The surface that the binder covers is a stretch of β-strands and adjoining loops, where exposed tryptophan and leucine side chains lie among several arginines. It belongs to a bacterial YwqK family antitoxin from a toxin-antitoxin system, and the binder is an antibody Fv. Every structure and every effect on binding described here is computed, and none has been measured.

Target sequence: MGAEEFGGDGVHVERHRDGSVRARGPVLDGKPEGYWEWFRLDGTKLRSGHFTDGEPVGEWATYDRQGRLYKTTQR

Starting Fv: VH: QVQLVQSGAEVKKPGSSVKVSCKASGGSSDFYTTSWVRQAPGQGLEYLGEVSVDFDSTNYNKKFKGRVTITADKSTSTAYMELSSLRSEDTAVYYCARTIYDPSKLGYVSMYWGQGTMVTVSS VL: DVVMTQSPLSLPVTLGQPASISCRSSQSVLDSNGNNYLNWFQQRPGQSPRRLIYKASNRDSGVPDRFSGSGSGTDFTLKISRVEAEDVGVYYCMQDLHMPDTFGQGTKLEIK

The predicted pose of the binder on its target:
Amino acid sequence: MGAEEFGGDGVHVERHRDGSVRARGPVLDGKPEGYWEWFRLDGTKLRSGHFTDGEPVGEWATYDRQGRLYKTTQR
Amino acid sequence: QVQLVQSGAEVKKPGSSVKVSCKASGGSSDFYTTSWVRQAPGQGLEYLGEVSVDFDSTNYNKKFKGRVTITADKSTSTAYMELSSLRSEDTAVYYCARTIYDPSKLGYVSMYWGQGTMVTVSS
Amino acid sequence: DVVMTQSPLSLPVTLGQPASISCRSSQSVLDSNGNNYLNWFQQRPGQSPRRLIYKASNRDSGVPDRFSGSGSGTDFTLKISRVEAEDVGVYYCMQDLHMPDTFGQGTKLEIK
């Protein structure tokens, strides 16, 4: 059953009410896994970071409306 | 846990405006949405709109045709709902509700409610 | 606007017996990811609403397991396996897929 790993094959997408992408990233065993991104209503990137086994790990970034790194948080 | 405290009851005349506040305390979530719902005496629930500062998102129920303005101040964790051109049928309890995104729980948001604010519109 | 229709509107129940509330939407509330944007709320007398169920079948935190939700698309059901005195109140379904969010009329549950 190795070919049924969700994280590599399953990309989860959440949407704002207008249908634009709000968040996306891999899912493994029903949990967030790997690299995830969040977007504002206008499509600019808000936040990014990694999950392992459903837990946030490593450096997480928050971006301003011009796409510049605003803040980092270690997880 | 998160607690939402709303401003006190208001008695207003037709044609005026009311602004209700909703202040959150507790919690540490980065992303949240504050929604406003009202309930006329003896009636059901009616959605007014919502605001999410982090996502730069606001949504309004078009039934109110711009009479509702929903704003938020992230620094004070306070949301506001202003309803203008008040009519007697706007008499209701106004609730704020906050949904808080937990990035480790896929697709889940926790939900908390304020105590409600009675707004009475009478001549 | 999506119309949410609940049945029954009044539901007297004997303590310890099951209760069932139906909710039908005028449009499907199933999104492209397979999620049903259907929620159930409880409002006890004199209190603010409380979410019981989200995405049709998931119990919110702290909600007893005697509450369960089911259904998909346009037809949904809330069940209480054994009604307790604290369950008295009004129950609302609500959809949040199609703007604006809309609630059902409410079902008043009473102990007889």

Numbering runs sequentially along each chain rather than by an antibody scheme. Each round edits the working design, the best found up to that point.

## Round 1

Heavy-chain Tyr101Phe and Pro103Gly, with light-chain Met99Glu, make the modelled interaction much weaker. In CDR-H3, Tyr101 rests against target Trp38 and hydrogen-bonds to it, while Pro103 grazes the same ring. Light-chain Met99 lies along target Arg17. The variant has no reliable pose, so the missing hydroxyl, a more flexible loop and the loss of methionine packing are all possible causes.

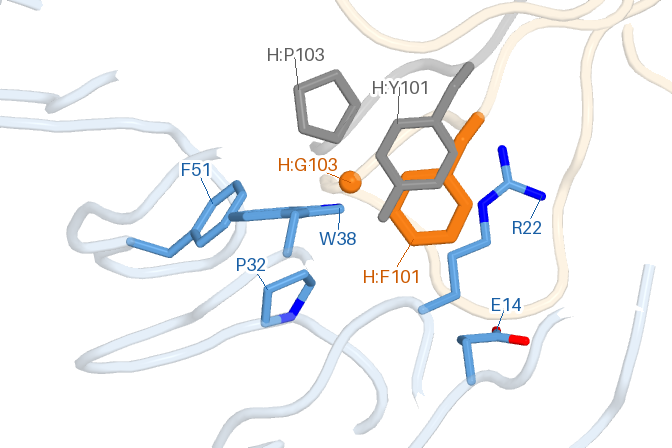
Heavy-chain Tyr101Phe and Pro103Gly near target Pro32, Trp38 and Phe51, with old side chains gray, new ones orange and target residues blue. These views use one predicted model apiece and draw its polar contacts as dashes; some don't hold up in repeat predictions, and the text doesn't count them.

## Round 2

Computed binding goes down with heavy-chain Glu50Ala, Ser104Trp and Leu106His. Alanine gives up the salt bridge to target Arg17, and the binder shifts. The new tryptophan lies against target Pro56, Trp60 and Arg75, and the histidine keeps target Trp36 while trading Val27 for Phe6 and a hydrogen bond to Glu14. Heavy-chain Phe31 leaves target Trp38. The added contacts apparently fail to repay those lost.

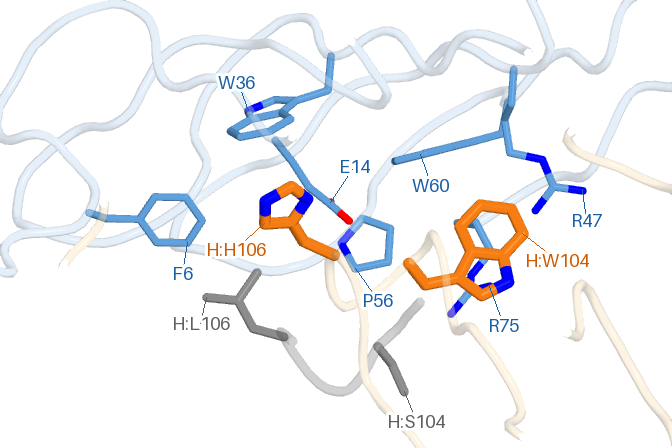
Heavy-chain Leu106His and Ser104Trp with target Glu14, Trp36, Pro56 and Trp60, the old binder laid onto the new pose.

## Round 3

Heavy-chain Tyr108Phe leaves computed binding about the same. The tyrosine has no lasting contact, whereas phenylalanine settles against target Arg22. Heavy-chain Leu106 meanwhile loses target Val27, which may offset that gain. The edit is not kept.

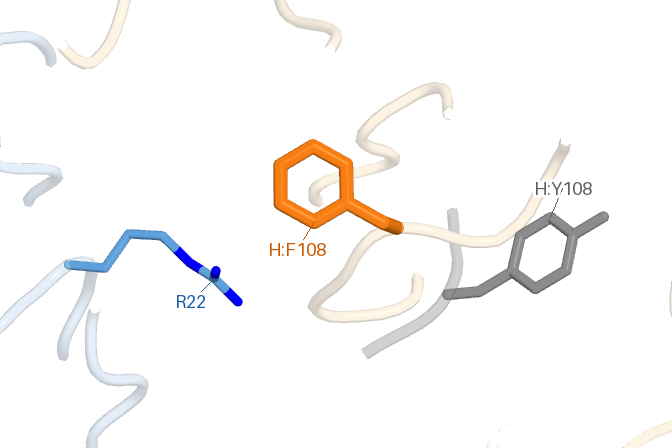
Heavy-chain Tyr108Phe beside target Arg22, the old binder laid onto the new pose.

## Round 4

Heavy-chain Asp30Gln, Ser57Val and Leu106Gln are predicted to diminish binding sharply. The original residues respectively form a salt bridge with target Arg47, touch target Leu41, and cover target Val27 and Trp36. The variant cannot be placed with confidence. Removing a charge and putting an amide on a hydrophobic patch are both plausible costs, but they cannot be separated.

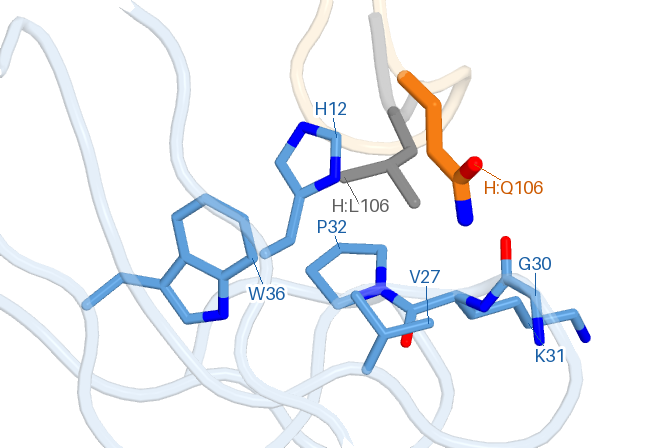
Heavy-chain Leu106Gln near target Val27, Pro32 and Trp36, the variant laid onto the earlier pose.

## Round 5

With heavy-chain Thr33Trp, Glu50Trp and Phe55Asp, the modelled interaction gets far weaker. Phe55 of CDR-H2 nestles among target His16, Arg22, Trp38, Phe39 and Leu46, and its backbone hydrogen-bonds to that of target Leu41. A small, charged aspartate probably fills this site poorly. The variant, which has no dependable pose, also loses an acid paired with target Arg17 and adds bulk at heavy-chain position 33, previously out of contact.

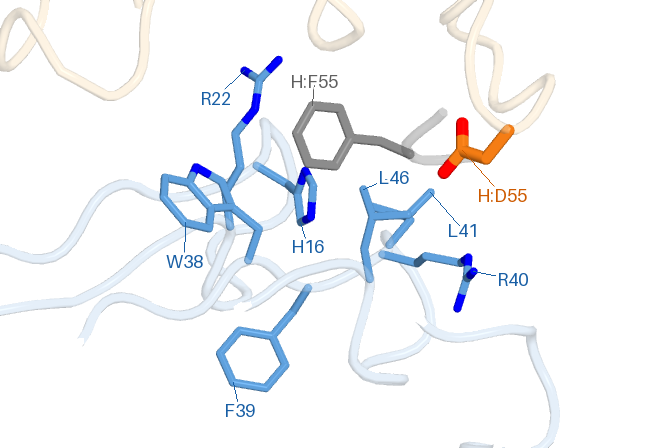
Heavy-chain Phe55Asp among target His16, Arg22, Trp38 and Leu46, the variant laid onto the earlier pose.

## Round 6

Heavy-chain Ser57Asp alone sends computed binding steeply down. This CDR-H2 serine sits against target Leu41, and no convincing complex emerges once it is replaced. A carboxylate is probably costly to strip of water beside a leucine, even on a surface rich in arginine.

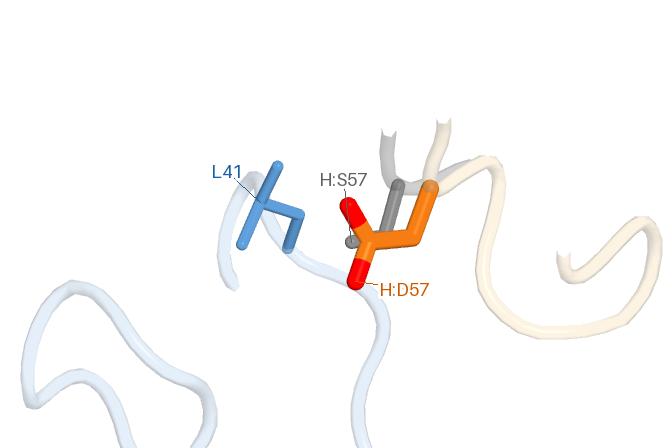
Heavy-chain Ser57Asp beside target Leu41.

## Round 7

Heavy-chain Phe31Tyr and Phe55Leu, with light-chain Asp96Ser, greatly weaken the modelled interaction. Phe31 of CDR-H1 lies on target Trp38, Leu46 and Arg47, while light-chain Asp96 only brushes target Arg17. Leucine keeps heavy-chain position 55 hydrophobic but lacks the broad ring, which may matter. Without a trustworthy pose, no single edit can be blamed.

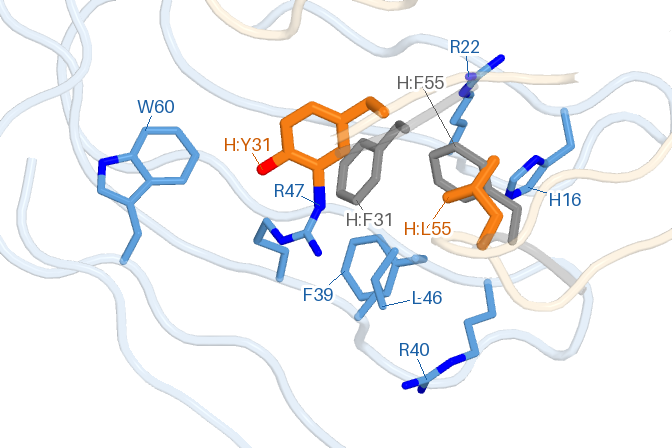
Heavy-chain Phe55Leu and Phe31Tyr with target His16, Arg22, Leu46 and Arg47.

## Round 8

Light-chain Tyr37Leu is predicted to boost binding and joins the working design. Neither side chain at this CDR-L1 position makes lasting contact with the target, so the contacts do not explain the gain. An indirect effect on neighbouring loops is possible.

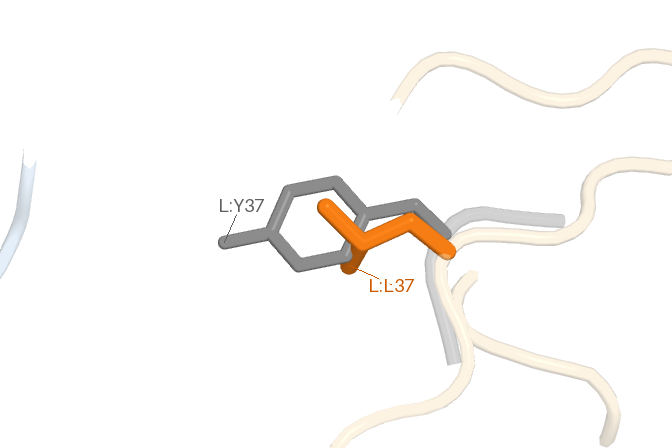
Light-chain Tyr37Leu, with no target residue close enough to be drawn.

## Round 9

After heavy-chain Phe31Ala, computed binding goes down substantially. Where the ring spans target Trp38, Leu46 and Arg47, the methyl group scarcely reaches Arg47. Heavy-chain Asp56 also exchanges its salt bridge with target Arg40 for simple packing and approaches the like-charged target Asp42. Alanine may be too small to support this part of the interface, whether directly or through the shape of its loop.

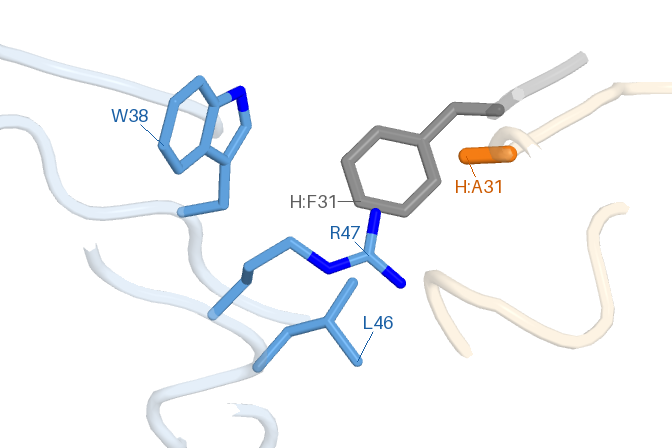
Heavy-chain Phe31Ala facing target Trp38, Leu46 and Arg47.

## Round 10

The modelled interaction gets much weaker with heavy-chain Glu50Trp, Tyr101Phe and Leu106His. These edits remove a salt bridge to target Arg17, take the hydroxyl from the ring on target Trp38, and introduce a polar residue where leucine covers target Val27, Lys31, Pro32 and Trp36. The new pose is uncertain. Each edit has appeared in an earlier unfavorable combination, but none by itself.

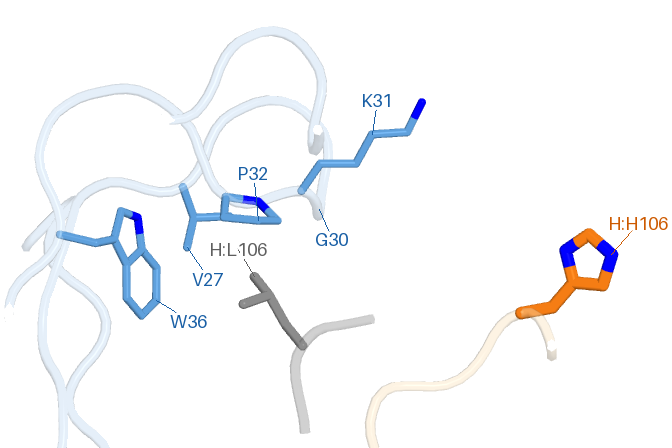
Heavy-chain Leu106His near target Val27, Lys31, Pro32 and Trp36, the variant laid onto the earlier pose.

## Round 11

Heavy-chain Tyr101Leu, with light-chain Ser32Gln and Asp101Trp, is predicted to diminish binding severely. Light-chain Asp101 in CDR-L3 supplies a second salt bridge to target Arg17, whereas light-chain Ser32 merely skims target Arg15. No reliable pose results. Losing that acid and losing the aromatic partner of target Trp38 are the likelier causes.

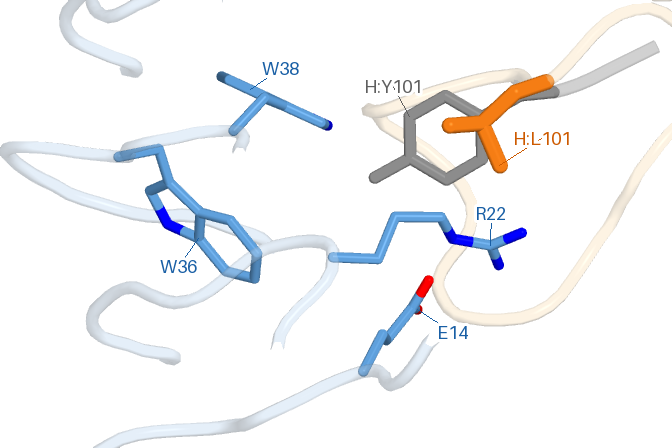
Heavy-chain Tyr101Leu with target Arg22, Trp36 and Trp38.

## Round 12

Heavy-chain Phe31Met, Ser57Thr and Asp102Asn leave the modelled interaction essentially unchanged. Methionine takes over the ring's contacts with target Trp38, Leu46 and Arg47, and threonine meets target Leu41 more fully than serine does. Heavy-chain position 102 stays out of contact, and heavy-chain Asp56 loses its salt bridge to target Arg40. The set appears tolerated but is not adopted.

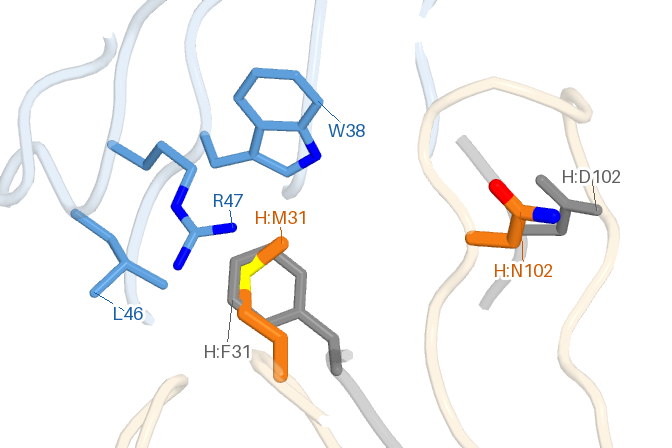
Heavy-chain Phe31Met and Asp102Asn with target Trp38, Leu46 and Arg47.

## Round 13

Computed binding goes up with heavy-chain Phe31Met, Asp102Asn and Tyr108Phe, and all three are carried forward. The new phenylalanine rests on target Arg22, and heavy-chain Ser104 gains a hydrogen bond to the backbone of target Gly54. The asparagine has no steady partner, and the methionine only grazes target Leu46 and Arg47.

These edits bring no predicted gain in rounds 3 and 12, so the benefit may depend on their combination. Packing at heavy-chain position 31 thins and heavy-chain Asp56 rearranges much as in round 9, suggesting that those changes alone do not explain the alanine result.

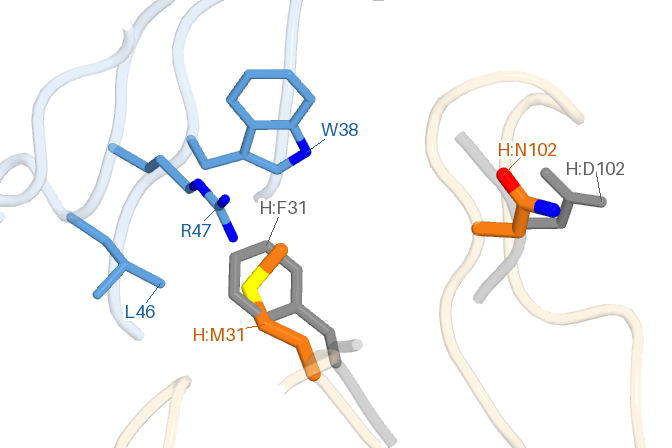
Heavy-chain Phe31Met and Asp102Asn, shown with target Trp38, Leu46 and Arg47.

## Round 14

Heavy-chain Glu50Met and Phe108Tyr, with light-chain Asn33Asp, drive computed binding far down. Methionine cannot form the salt bridge to target Arg17, and the reversion restores a tyrosine that previously did not engage target Arg22. Light-chain Asn33 hydrogen-bonds to the backbone of target Val13, and if it acts as the donor, aspartate cannot replace it. With no secure pose, these explanations remain inferences.

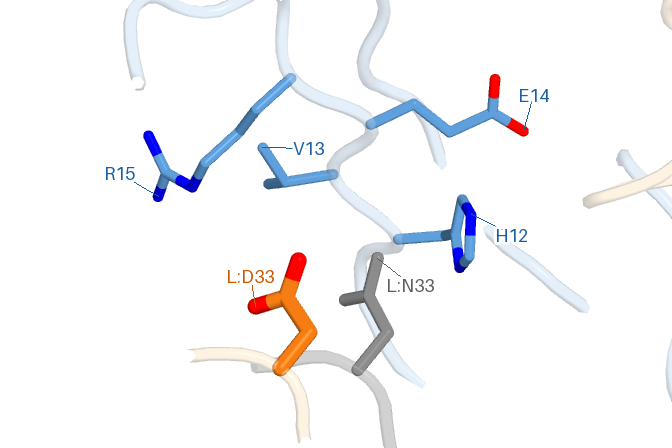
Light-chain Asn33Asp beside target His12, Val13, Glu14 and Arg15.

## Round 15

With heavy-chain Ser52Asn, Ser57Thr and Thr99Gly, the modelled interaction gets stronger, and the variant becomes the working design. Threonine keeps the serine's hydroxyl and adds a methyl group, reaching target His16 as well as Leu41. The other two positions have no lasting contact before or after. Elsewhere, heavy-chain Leu106 gains target Glu14 and heavy-chain Asp56 moves clear of target Arg40 and Asp42, although heavy-chain Asn59 loses target Arg17. Closer packing and less repulsion may both contribute, but no edit is isolated.

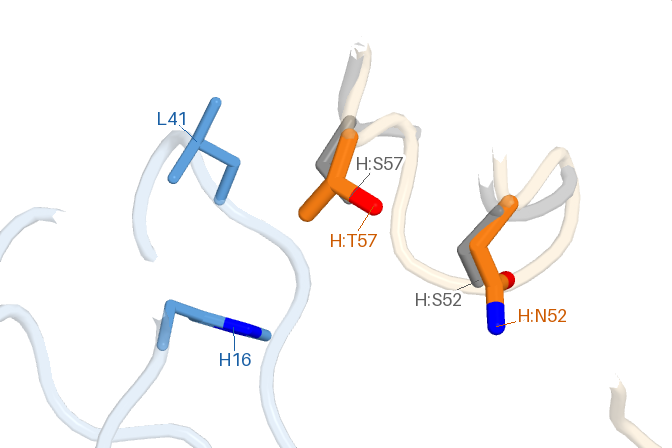
Heavy-chain Ser57Thr and Ser52Asn with target His16 and Leu41.

## Round 16

Heavy-chain Tyr101Trp and Phe108Asp, with light-chain His98Trp, are predicted to diminish binding greatly. Heavy-chain Trp101 still touches target Trp38 but lacks the tyrosine's hydrogen bond, and the other edits give up faint contacts with target Arg22 and Arg17. Heavy-chain Pro103, Ser104 and Leu106 also lose target Trp38, Gly54 and Glu14 respectively, which suggests that much of CDR-H3 is disturbed.

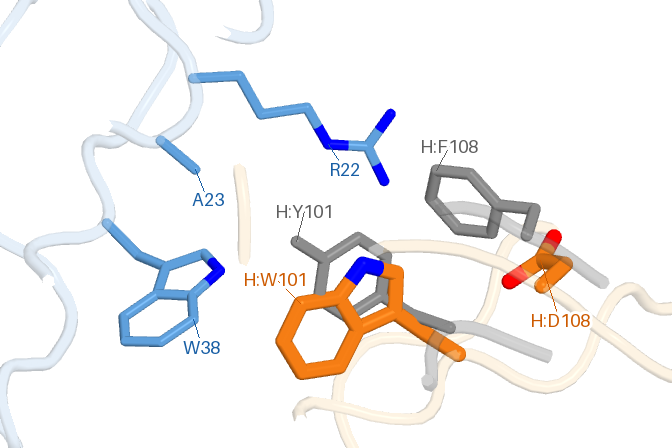
Heavy-chain Tyr101Trp and Phe108Asp with target Arg22, Ala23 and Trp38.

## Round 17

Heavy-chain Glu50Ile makes the modelled interaction far weaker. A branched hydrocarbon replaces the carboxylate paired with target Arg17, and the binder no longer finds a well-defined position. Together with the alanine, tryptophan and methionine variants, this single edit suggests that the salt bridge is important.

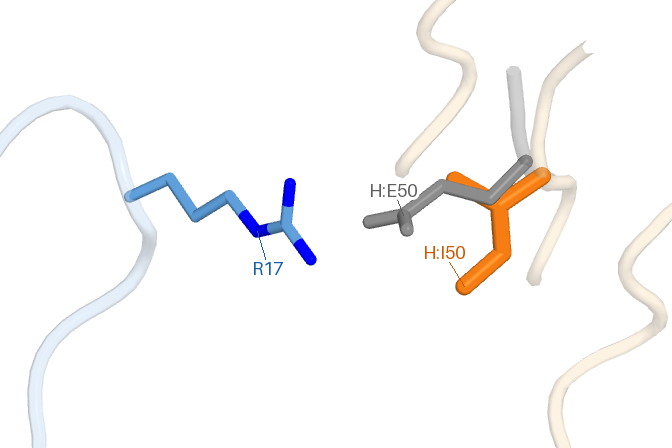
Heavy-chain Glu50Ile beside target Arg17.

## The resulting design

The best design is that of round 15, whose predicted binding is far stronger than at the start and whose interface is modelled with confidence. It carries light-chain Tyr37Leu and heavy-chain Phe31Met, Ser52Asn, Ser57Thr, Thr99Gly, Asp102Asn and Tyr108Phe.

Final Fv: VH: QVQLVQSGAEVKKPGSSVKVSCKASGGSSDMYTTSWVRQAPGQGLEYLGEVNVDFDTTNYNKKFKGRVTITADKSTSTAYMELSSLRSEDTAVYYCARGIYNPSKLGFVSMYWGQGTMVTVSS VL: DVVMTQSPLSLPVTLGQPASISCRSSQSVLDSNGNNLLNWFQQRPGQSPRRLIYKASNRDSGVPDRFSGSGSGTDFTLKISRVEAEDVGVYYCMQDLHMPDTFGQGTKLEIK

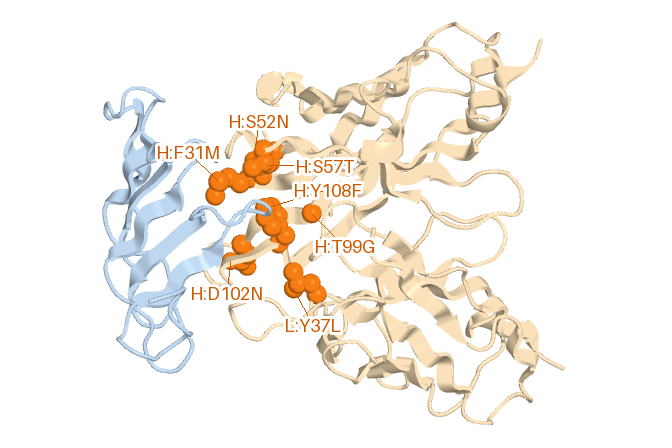
The whole final complex, with the target pale blue, the binder pale orange and side chains that differ from the start as orange spheres.

The predictions favor acids placed directly opposite the target's arginines. Heavy-chain Glu50 and light-chain Asp101 pair with target Arg17, while heavy-chain Asp30 and Asp56 pair with target Arg47 and Arg65. Of these, only heavy-chain Glu50 is tested alone.

Around target Trp38, they favor the rings of heavy-chain Phe55, Tyr101 and Pro103, with hydrophobic heavy-chain Leu106 over target Trp36. Heavy-chain Ser104 and light-chain Asn33 add hydrogen bonds to the target backbone. These preferences rest on combined edits and are less certain individually. Heavy-chain position 57 suits a small, neutral serine or threonine beside target Leu41, and heavy-chain position 31 accepts phenylalanine or methionine. Leucine is favored at light-chain position 37 despite making no steady contact.

The changes to avoid, by these predictions, are removing the acid at heavy-chain position 50, adding one at 57 and shrinking 31 to alanine. Replacing the aromatic residues at heavy-chain positions 55 and 101, or making 106 polar, accompanies weaker computed binding in every combination tried.